User: How does a nanobody grip a patch of short, greasy side chains and glycines with charged residues around its rim? The target is a DUF2642 domain-containing protein from Aneurinibacillus.

Target: MGFLHQYIGQFVCVELSGEKKHEGKLLDVGNDILVLNTMTQFIYLPLTHIQYVNLLMPQTEESMQSPNVGLINHENEISFRKILNNAKGLFIEIYVTGNQSLHGYVTGVLSDYFVFYSPVYKTMFIPFFHLKWLIPYSDNKTPYSLDSHLFPLHPSNVTPARSFDLQLKKLEGSLVVFDIGQHPNKVGVLKRVDGGMIELTTVNGTVCCGMQHIKTAHFPDL

Starting nanobody: QVQLVESGGGSVQPGGSLRLSCVVSGYTPSIAVIGWFRQVPGKGLEWVSGIIWGNGETYYADSVKGRFTISQDNAKNTVYLQMNSLKPEDTAMYYCAALVYDSSTKEAEVYWGKGTQVTVSS

Folding the sequences together gives this model.
Amino acid sequence: MGFLHQYIGQFVCVELSGEKKHEGKLLDVGNDILVLNTMTQFIYLPLTHIQYVNLLMPQTEESMQSPNVGLINHENEISFRKILNNAKGLFIEIYVTGNQSLHGYVTGVLSDYFVFYSPVYKTMFIPFFHLKWLIPYSDNKTPYSLDSHLFPLHPSNVTPARSFDLQLKKLEGSLVVFDIGQHPNKVGVLKRVDGGMIELTTVNGTVCCGMQHIKTAHFPDL
Amino acid sequence: QVQLVESGGGSVQPGGSLRLSCVVSGYTPSIAVIGWFRQVPGKGLEWVSGIIWGNGETYYADSVKGRFTISQDNAKNTVYLQMNSLKPEDTAMYYCAALVYDSSTKEAEVYWGKGTQVTVSS
């Protein structure tokens, strides 16, 4: 929203669905994303999932110094795609769905999805629409305190497809896990991708689901 | 072809523990997923837990999360369900099921075991 620019510099509470919320100083606003600064973190929130932005208290007079933003290169208005591209190869936390965040790094940014490497799930394909927030790591910390050499620079030699639907189509016949596998209908053999629908053969039988409801995908045998 | 045999069921008091086993035989390189299901007479089948055969990723229904643990021993072709802090509502026939994929025919099939009874009562 264009009017959020007037609140830059103020302390806010940003609330998303599922009663998820973040508090911090509003550092920047773009067409499709905003940035909060807490005491130790920058939190990048796509506007799509924001339900409320609440002002917490009056601001005292602000310094004329530039905001401290971890992923901004000081050129143009921030955007979701620019932030994802700037995050390539950096350790980050992201939230998409469920009770836990994912930790790892972006390896590719495509037309409507990005490729994310997790030391737990390996290569994941995540539609832009389902990313709720992104937090870059500060300091020399690694995901799960793992040794840094366990994070390959090029985890896959396979060129990702241009769009999420084509990426899934390319992997028909493979074992897939959707949405971190929290339901038996989310784990199975990807039989068919066509017309925005997906046919999945699971231990609970064959199901068909709408592609727009898939929040993450990973392929354990790849 | 894949065959599944469950064992380890029995009677236990509330708060007790049981370990179920599912022994898998036959054409095992094609197994993708093993799941545990349970059924109370007169009710539908309820998914309990699942494990991906190759990499060991595990999944749990909310009703059992924190109390049940699924694991595998690939050397013995066996999947286990460790059931702790058992409650009377855990009383059911427990089945294991395997999703199998045959790359030559490009078909996926589900095979079921015959079940093992678990009874939790004082």
């Amino acid at each position: 929203m264009g009017f959020l620019h007037q609140y830059i510099g103020q302390f806010v509470c940003v609330e998303l669905s599922g009663e998820k919320k973040h508090e911090g100083k509003l550092l920047d606003v773009g067409n499709d994303i905003l940035v909060l600064n807490t005491m130790t973190q920058f939190i990048y929130l796509p506007l799509t999932h924001i339900q409320y932005v609440n002002l917490l208290m009056p601001q005292t007079e602000e310094s004329m110094q530039s905001p401290n933003v971890g992923l901004i290169n000081h050129e143009n208005e921030i955007s979701f795609r620019k932030i994802l591209n700037n995050a390539k190869g950096l350790f980050i936390e992201i939230y998409v769905t469920g009770n836990q965040s994912l930790h790892g790094y972006v390896t590719g940014v495509l037309s409507d999805y990005f490729v994310f490497y997790s030391p737990v799930y390996k290569t994941m394909f995540i539609p832009f629409f389902h990313l709720k927030w992104l937090i870059p790591y500060s300091d020399n910390k690694t995901p799960y305190s793992l040794d840094s050499h366990l994070f390959p620079l090029h985890p896959s030699n396979v060129t990702p497809a241009r769009s999420f639907d084509l990426q899934l189509k390319k992997l028909e016949g493979s074992l897939v896990v959707f949405d971190i596998g929290q339901h038996p209908n989310k784990v199975g053999v990807l039989k068919r991708v066509d017309g925005g629908m997906i046919e999945l053969t699971t231990v609970n039988g064959t199901v068909c689901c709408g592609m727009q409801h898939i929040k993450t995908a990973h392929f354990p045998d790849l | 072809q894949v065959q599944l045999v469950e064992s380890g069921g029995g009677s236990v008091q509330p708060g007790g523990s049981l370990r179920l086993s599912c022994v898998v035989s036959g054409y095992t390189p094609s197994i993708a997923v093993i799941g545990w299901f349970r059924q109370v007479p007169g009710k539908g089948l309820e998914w309990v837990s699942g494990i991906i055969w190759g990499n060991g990723e595990t999944y749990y229904a909310d009703s059992v999360k924190g109390r049940f643990t699924i694991s595998q021993d690939n050397a013995k072709n066996t999947v286990y369900l460790q059931m702790n802090s058992l409650k009377p509502e855990d009383t059911a026939m427990y089945y294991c099921a395997a999703l199998v994929y045959d790359s030559s025919t490009k078909e996926a099939e589900v095979y079921w075991g015959k079940g093992t009874q678990v009874t939790v009562s004082s």

Model: It must cover nonpolar surface without burying unpaired polar groups. Here that surface includes the target's Leu175, Val187, Val189 and Val203. All structures are computed, and each edit's effect is deduced from a predicted interface rather than measured. Numbering is sequential along each chain, not by antibody convention, and edited residues are always the binder's.

User: What about tyrosine 101 to phenylalanine with alanine 108 to threonine?

Model: Both CDR3 residues touch the target's Val189, and Ala108 also meets its Thr201. The pair is expected to hurt greatly compared with the start. No reliable pose emerges; threonine may crowd a tight spot, but the edits cannot be separated.

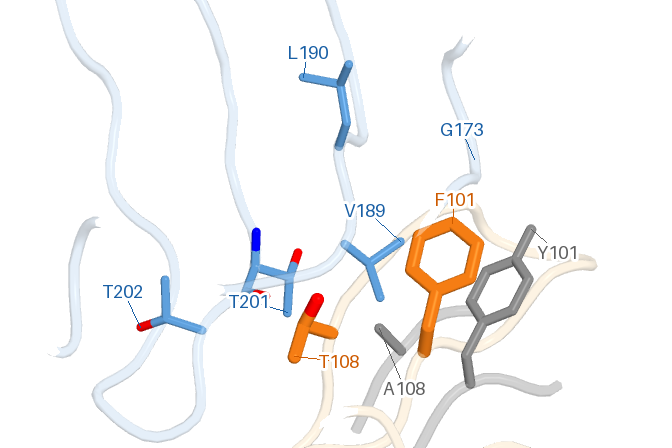
Tyrosine 101 to phenylalanine and alanine 108 to threonine are overlaid on the earlier pose, with old side chains gray, new ones orange, and target residues including Val189 and Thr201 blue. In every panel, a dashed line is a polar contact in that particular model; the text goes by what most predictions agree on, which may be fewer bonds.

User: And alanine 32 to asparagine with leucine 99 to asparagine?

Model: Ala32 in CDR1 touches target Leu175, while Leu99 in CDR3 lies against target Gly188, Thr201, Thr202 and Val203. This is expected to hurt badly. The binder's placement becomes uncertain, perhaps because amides are costly to bury on greasy surface.

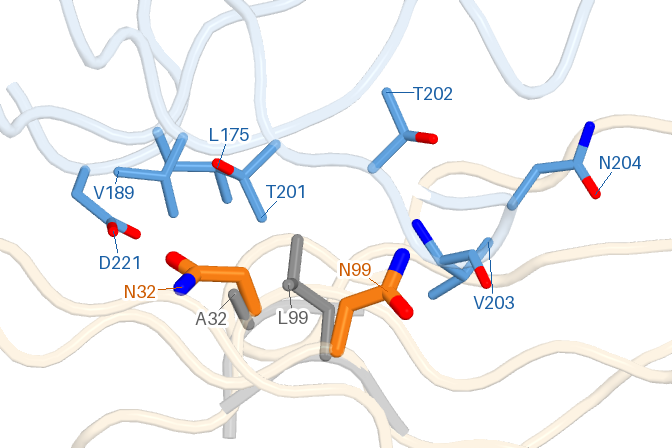
Alanine 32 and leucine 99, each edited to asparagine, are overlaid on the earlier pose near target Leu175 and Val203.

User: Leucine 99 to alanine and tyrosine 101 to tryptophan?

Model: Leu99 covers the patch around target Thr202, and Tyr101 meets target Val189. These edits are also expected to hurt severely, leaving the start as the running best. Without a dependable pose, a cavity at 99 or crowding at 101 is only a guess.

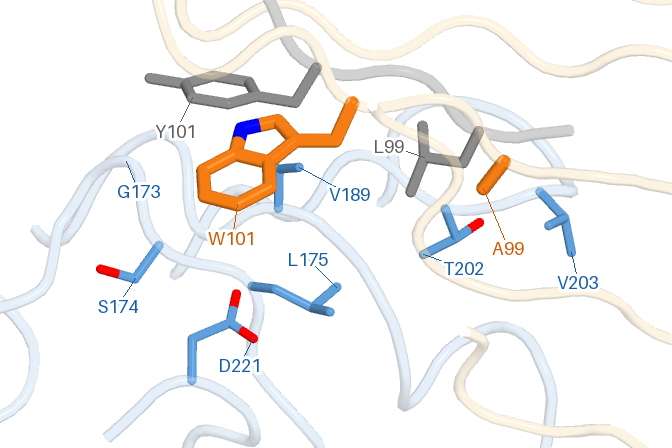
Leucine 99 to alanine and tyrosine 101 to tryptophan appear with target Leu175, Val189 and Val203.

User: How about alanine 32 to lysine with serine 103 to lysine?

Model: Ala32 rests on target Leu175; Ser103 in CDR3 has no lasting partner. The pair is expected to help, and this design becomes the running best. Lys32 keeps the Leu175 contact and forms a salt bridge with target Asp221, while binder Ile52 now reaches Leu175 too. Lysine's hydrocarbon stem and charged tip plausibly suit this boundary. Lys103 finds no steady partner, though it may still contribute.

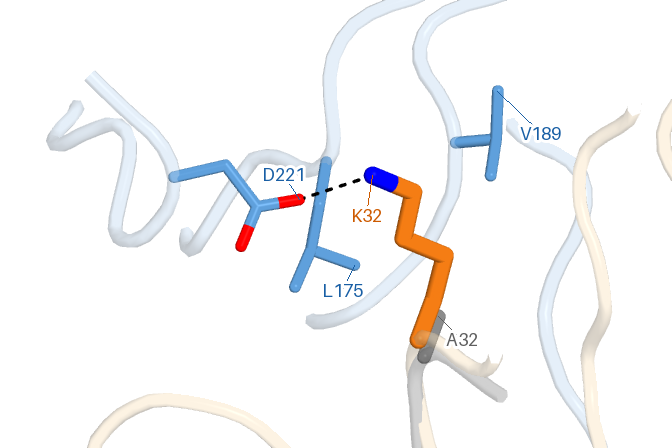
Alanine 32 to lysine is shown with target Leu175, Val189 and Asp221.

User: Glycine 35 to alanine and asparagine 55 to valine?

Model: Gly35 in CDR1 grazes target Val203, and Asn55 in CDR2 grazes target Pro220. Together the edits are expected to help, so both join the running best. Ala35 now sits against Val203 and Val55 against Pro220. Each probably fills a small nonpolar gap, although their shares are unknown.

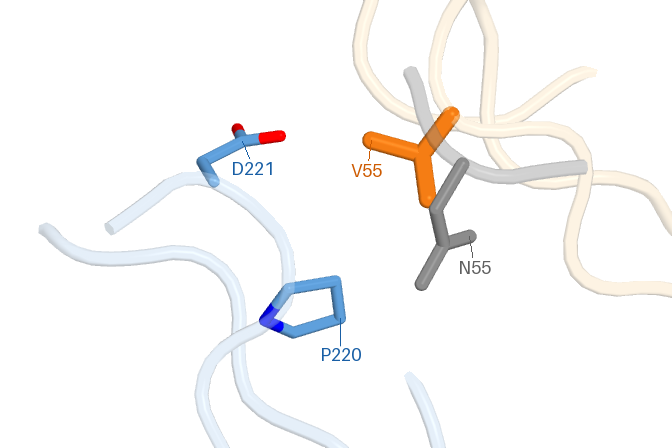
Asparagine 55 to valine is drawn beside target Pro220 and Asp221.

User: What happens with isoleucine 52 to valine and tyrosine 101 to glycine?

Model: Ile52 in CDR2 spans target Leu175, Val187 and Pro220; Tyr101 touches target Gly173 and Val189. Little difference is expected, and the running best stands. Val52 retains only Leu175, and Gly101 just brushes Val189. However, binder Glu57 gains target Tyr121, and binder Lys103 meets target Gly173 and hydrogen bonds to Ser174 beside it. Gains may offset losses.

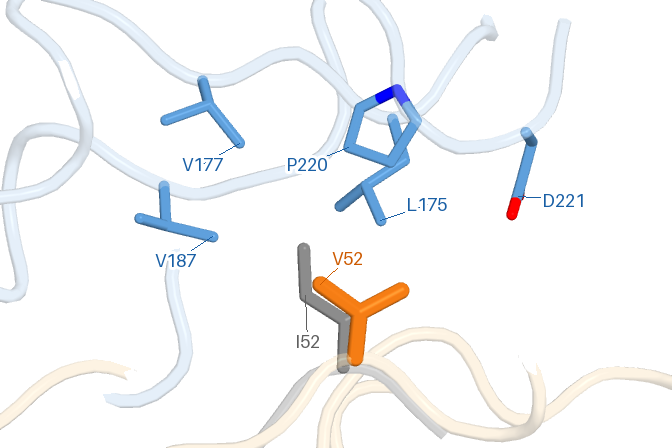
Isoleucine 52 to valine appears among target Leu175, Val187 and Pro220.

User: Tyrosine 59 to methionine plus alanine 108 to tryptophan?

Model: Tyr59 in CDR2 lies over target Val177, Gly181 and Val187, and Ala108 against target Val189 and Thr201. Replacing both is expected to hurt a great deal. No trustworthy pose results. Tryptophan may not fit where a methyl group does, and losing the tyrosine ring could also matter.

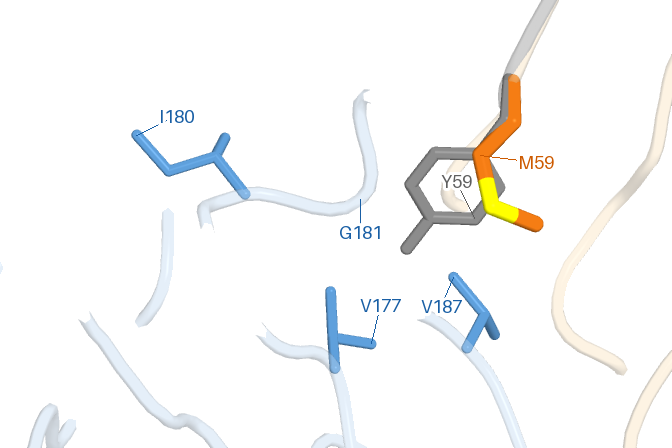
Tyrosine 59 to methionine is overlaid on the earlier pose near target Val177, Gly181 and Val187.

User: And valine 33 to tyrosine with leucine 99 to methionine?

Model: Val33 in CDR1 touches target Val203; Leu99 touches target Gly188, Val189, Thr201 and Thr202. The edits are expected to hurt. Tyr33 adds target Val187, and Met99 trades Val189 and Thr201 for Val203. Despite gains at target Tyr121 and Ile180, binder Ala35 and Val55 lose their partners, suggesting that the new side chains shift the fit.

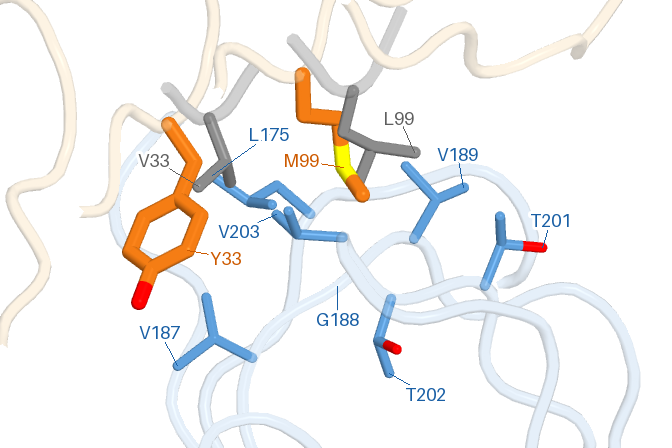
Valine 33 to tyrosine and leucine 99 to methionine are shown with target Val187, Gly188 and Val203.

User: Valine 33 to isoleucine and tyrosine 59 to arginine?

Model: Val33 meets target Val203, and Tyr59 covers target Val177, Gly181 and Val187. This is expected neither to help nor to hurt appreciably, so neither edit is kept. Ile33 adds target Leu175 and Val187. Arg59 loses both valines but hydrogen bonds to the backbone of target Ile180 and Gly181, so the new contacts may repay the lost ring.

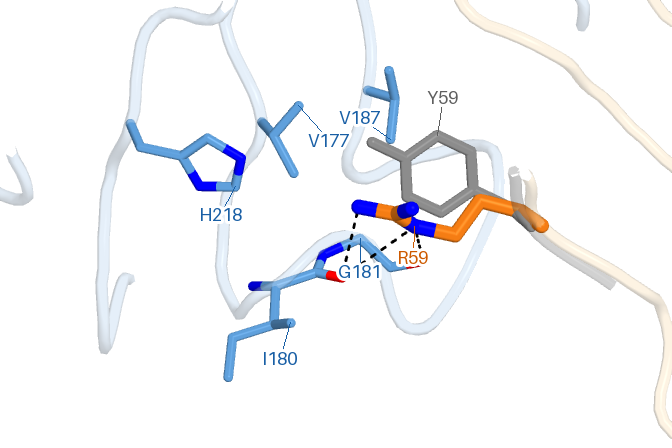
Tyrosine 59 to arginine is drawn with target Ile180, Gly181 and Val187.

User: What of tyrosine 59 to glycine with leucine 99 to isoleucine?

Model: Tyr59 covers the area around target Val187, and Leu99 the adjoining one around target Gly188. The combination is expected to hurt heavily, and no clear pose remains. Glycine removes a whole side chain, while isoleucine branches nearer the backbone; either could spoil the fit.

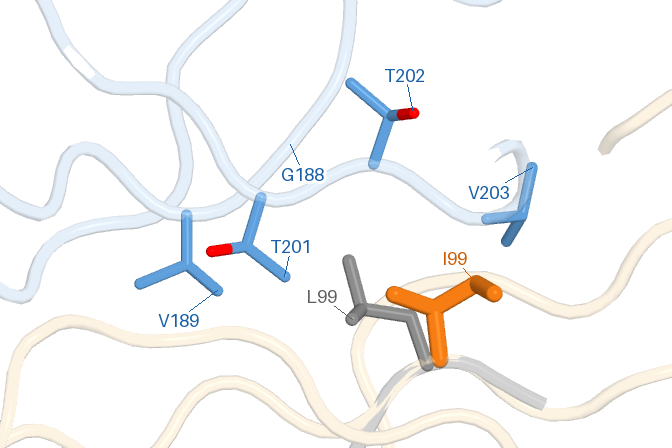
Leucine 99 to isoleucine is overlaid on the earlier pose by target Gly188, Thr201 and Thr202.

User: Lysine 32 to arginine and valine 33 to threonine?

Model: Lys32 lies on target Leu175 and pairs with target Asp221; Val33 touches target Val203. Though conservative, the edits are expected to hurt. Arg32 only skims Leu175, Val189 and Asp221, without the salt bridge, and Thr33 swaps Val203 for Leu175. Charge alone may be insufficient at 32, or a hydroxyl unwelcome at 33.

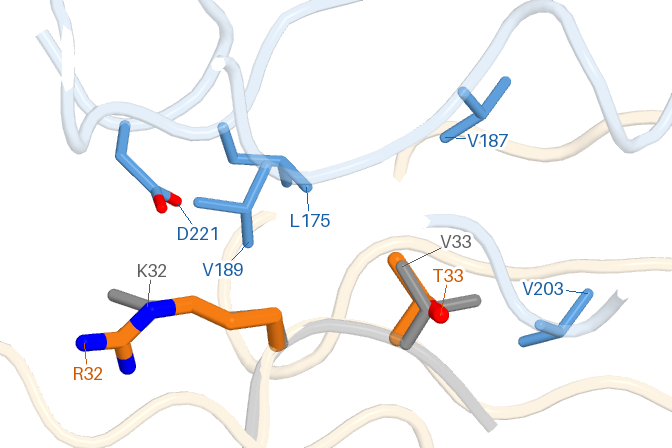
Lysine 32 to arginine and valine 33 to threonine appear with target Leu175, Val203 and Asp221.

User: How about isoleucine 31 to valine with tyrosine 101 to glycine?

Model: Ile31 in CDR1 has no consistent contact, while Tyr101 touches target Gly173 and Val189. These edits are expected to help, giving a new running best. Val31 still lacks a partner and Gly101 hardly reaches Val189, but binder Lys106 now meets target Gly173 and forms a salt bridge with target Glu172. Glycine may let CDR3 rearrange. It brings no net gain alongside valine at 52, however, so the accompanying edit seems to matter.

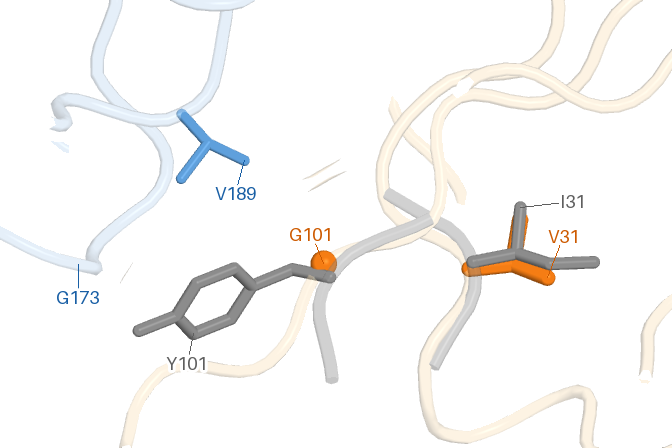
Isoleucine 31 to valine and tyrosine 101 to glycine are shown with target Gly173 and Val189.

User: Leucine 99 to asparagine with lysine 103 to threonine?

Model: Leu99 contacts target Gly188, Thr201 and Thr202, and Lys103 now rests on target Gly173. The pair is expected to hurt sharply, leaving the pose unresolved. Burying an amide at 99 is a plausible cause, though that edit is not isolated.

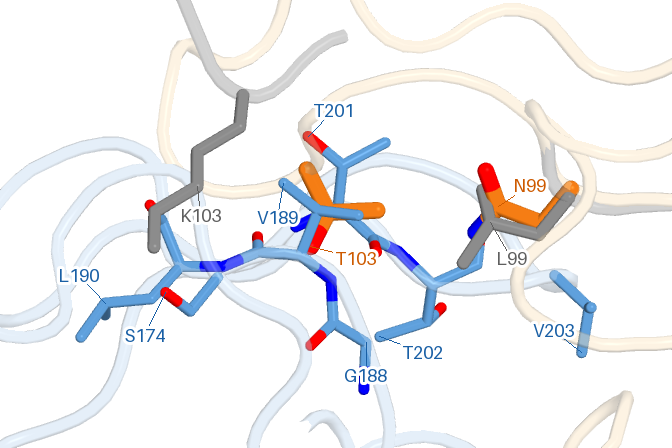
Leucine 99 to asparagine and lysine 103 to threonine are overlaid on the earlier pose near target Ser174, Gly188 and Thr202.

User: And glutamate 57 to tyrosine with leucine 99 to aspartate?

Model: Glu57 in CDR2 hydrogen bonds to target His218, and Leu99 covers target Gly188, Thr201 and Thr202. This is expected to hurt greatly. No convincing pose is available, but burying a charge at 99 and giving up the glutamate's hydrogen bond could both be costly.

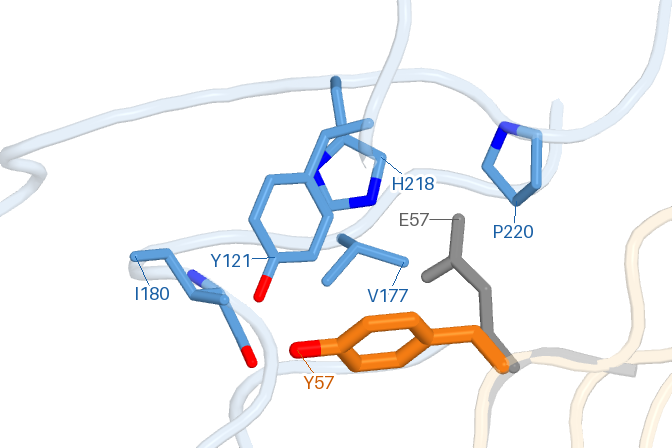
Glutamate 57 to tyrosine is overlaid on the earlier pose beside target Tyr121 and His218.

User: Which design is best overall?

Model: The one carrying Val31, Lys32, Ala35, Val55, Gly101 and Lys103. Together these edits are expected to help greatly relative to the start, and the interface is predicted with confidence.

Its sequence: QVQLVESGGGSVQPGGSLRLSCVVSGYTPSVKVIAWFRQVPGKGLEWVSGIIWGVGETYYADSVKGRFTISQDNAKNTVYLQMNSLKPEDTAMYYCAALVGDKSTKEAEVYWGKGTQVTVSS

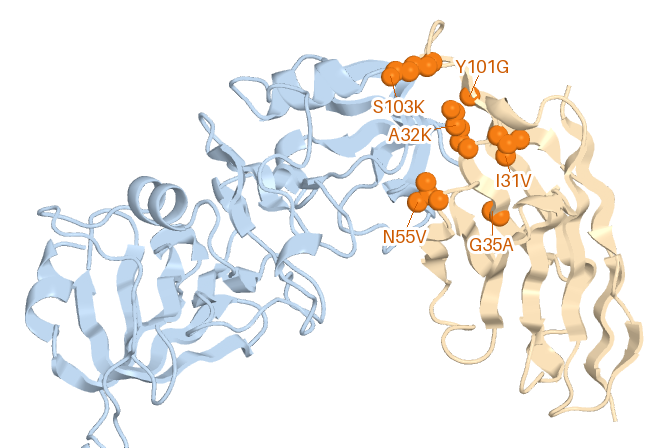
The whole complex shows the target in pale blue and the binder in pale orange, with side chains that differ from the start as orange spheres.

User: What does this target want from a binder?

Model: The predictions favor a closely fitted nonpolar center: binder Leu99 over target Gly188, Thr201 and Thr202; binder Val33, Ala35, Phe37 and Val110 around target Val203; and a small binder Ala108 against target Val189. The binder's Trp47, Ile52, Val55 and Tyr59 extend this cover to the target's Pro184, Leu175, Pro220 and Val187, respectively.

At the rim they favor polar partners, with binder Lys32, Lys106, Glu107 and Glu57 meeting target Asp221, Glu172, Lys191 and His218 in that order. Binder position 101 needs no ring.

They disfavor every design that replaces Leu99 or enlarges Ala108, as well as arginine at 32 combined with threonine at 33. Because the edits come in pairs, blame for any single one remains an inference.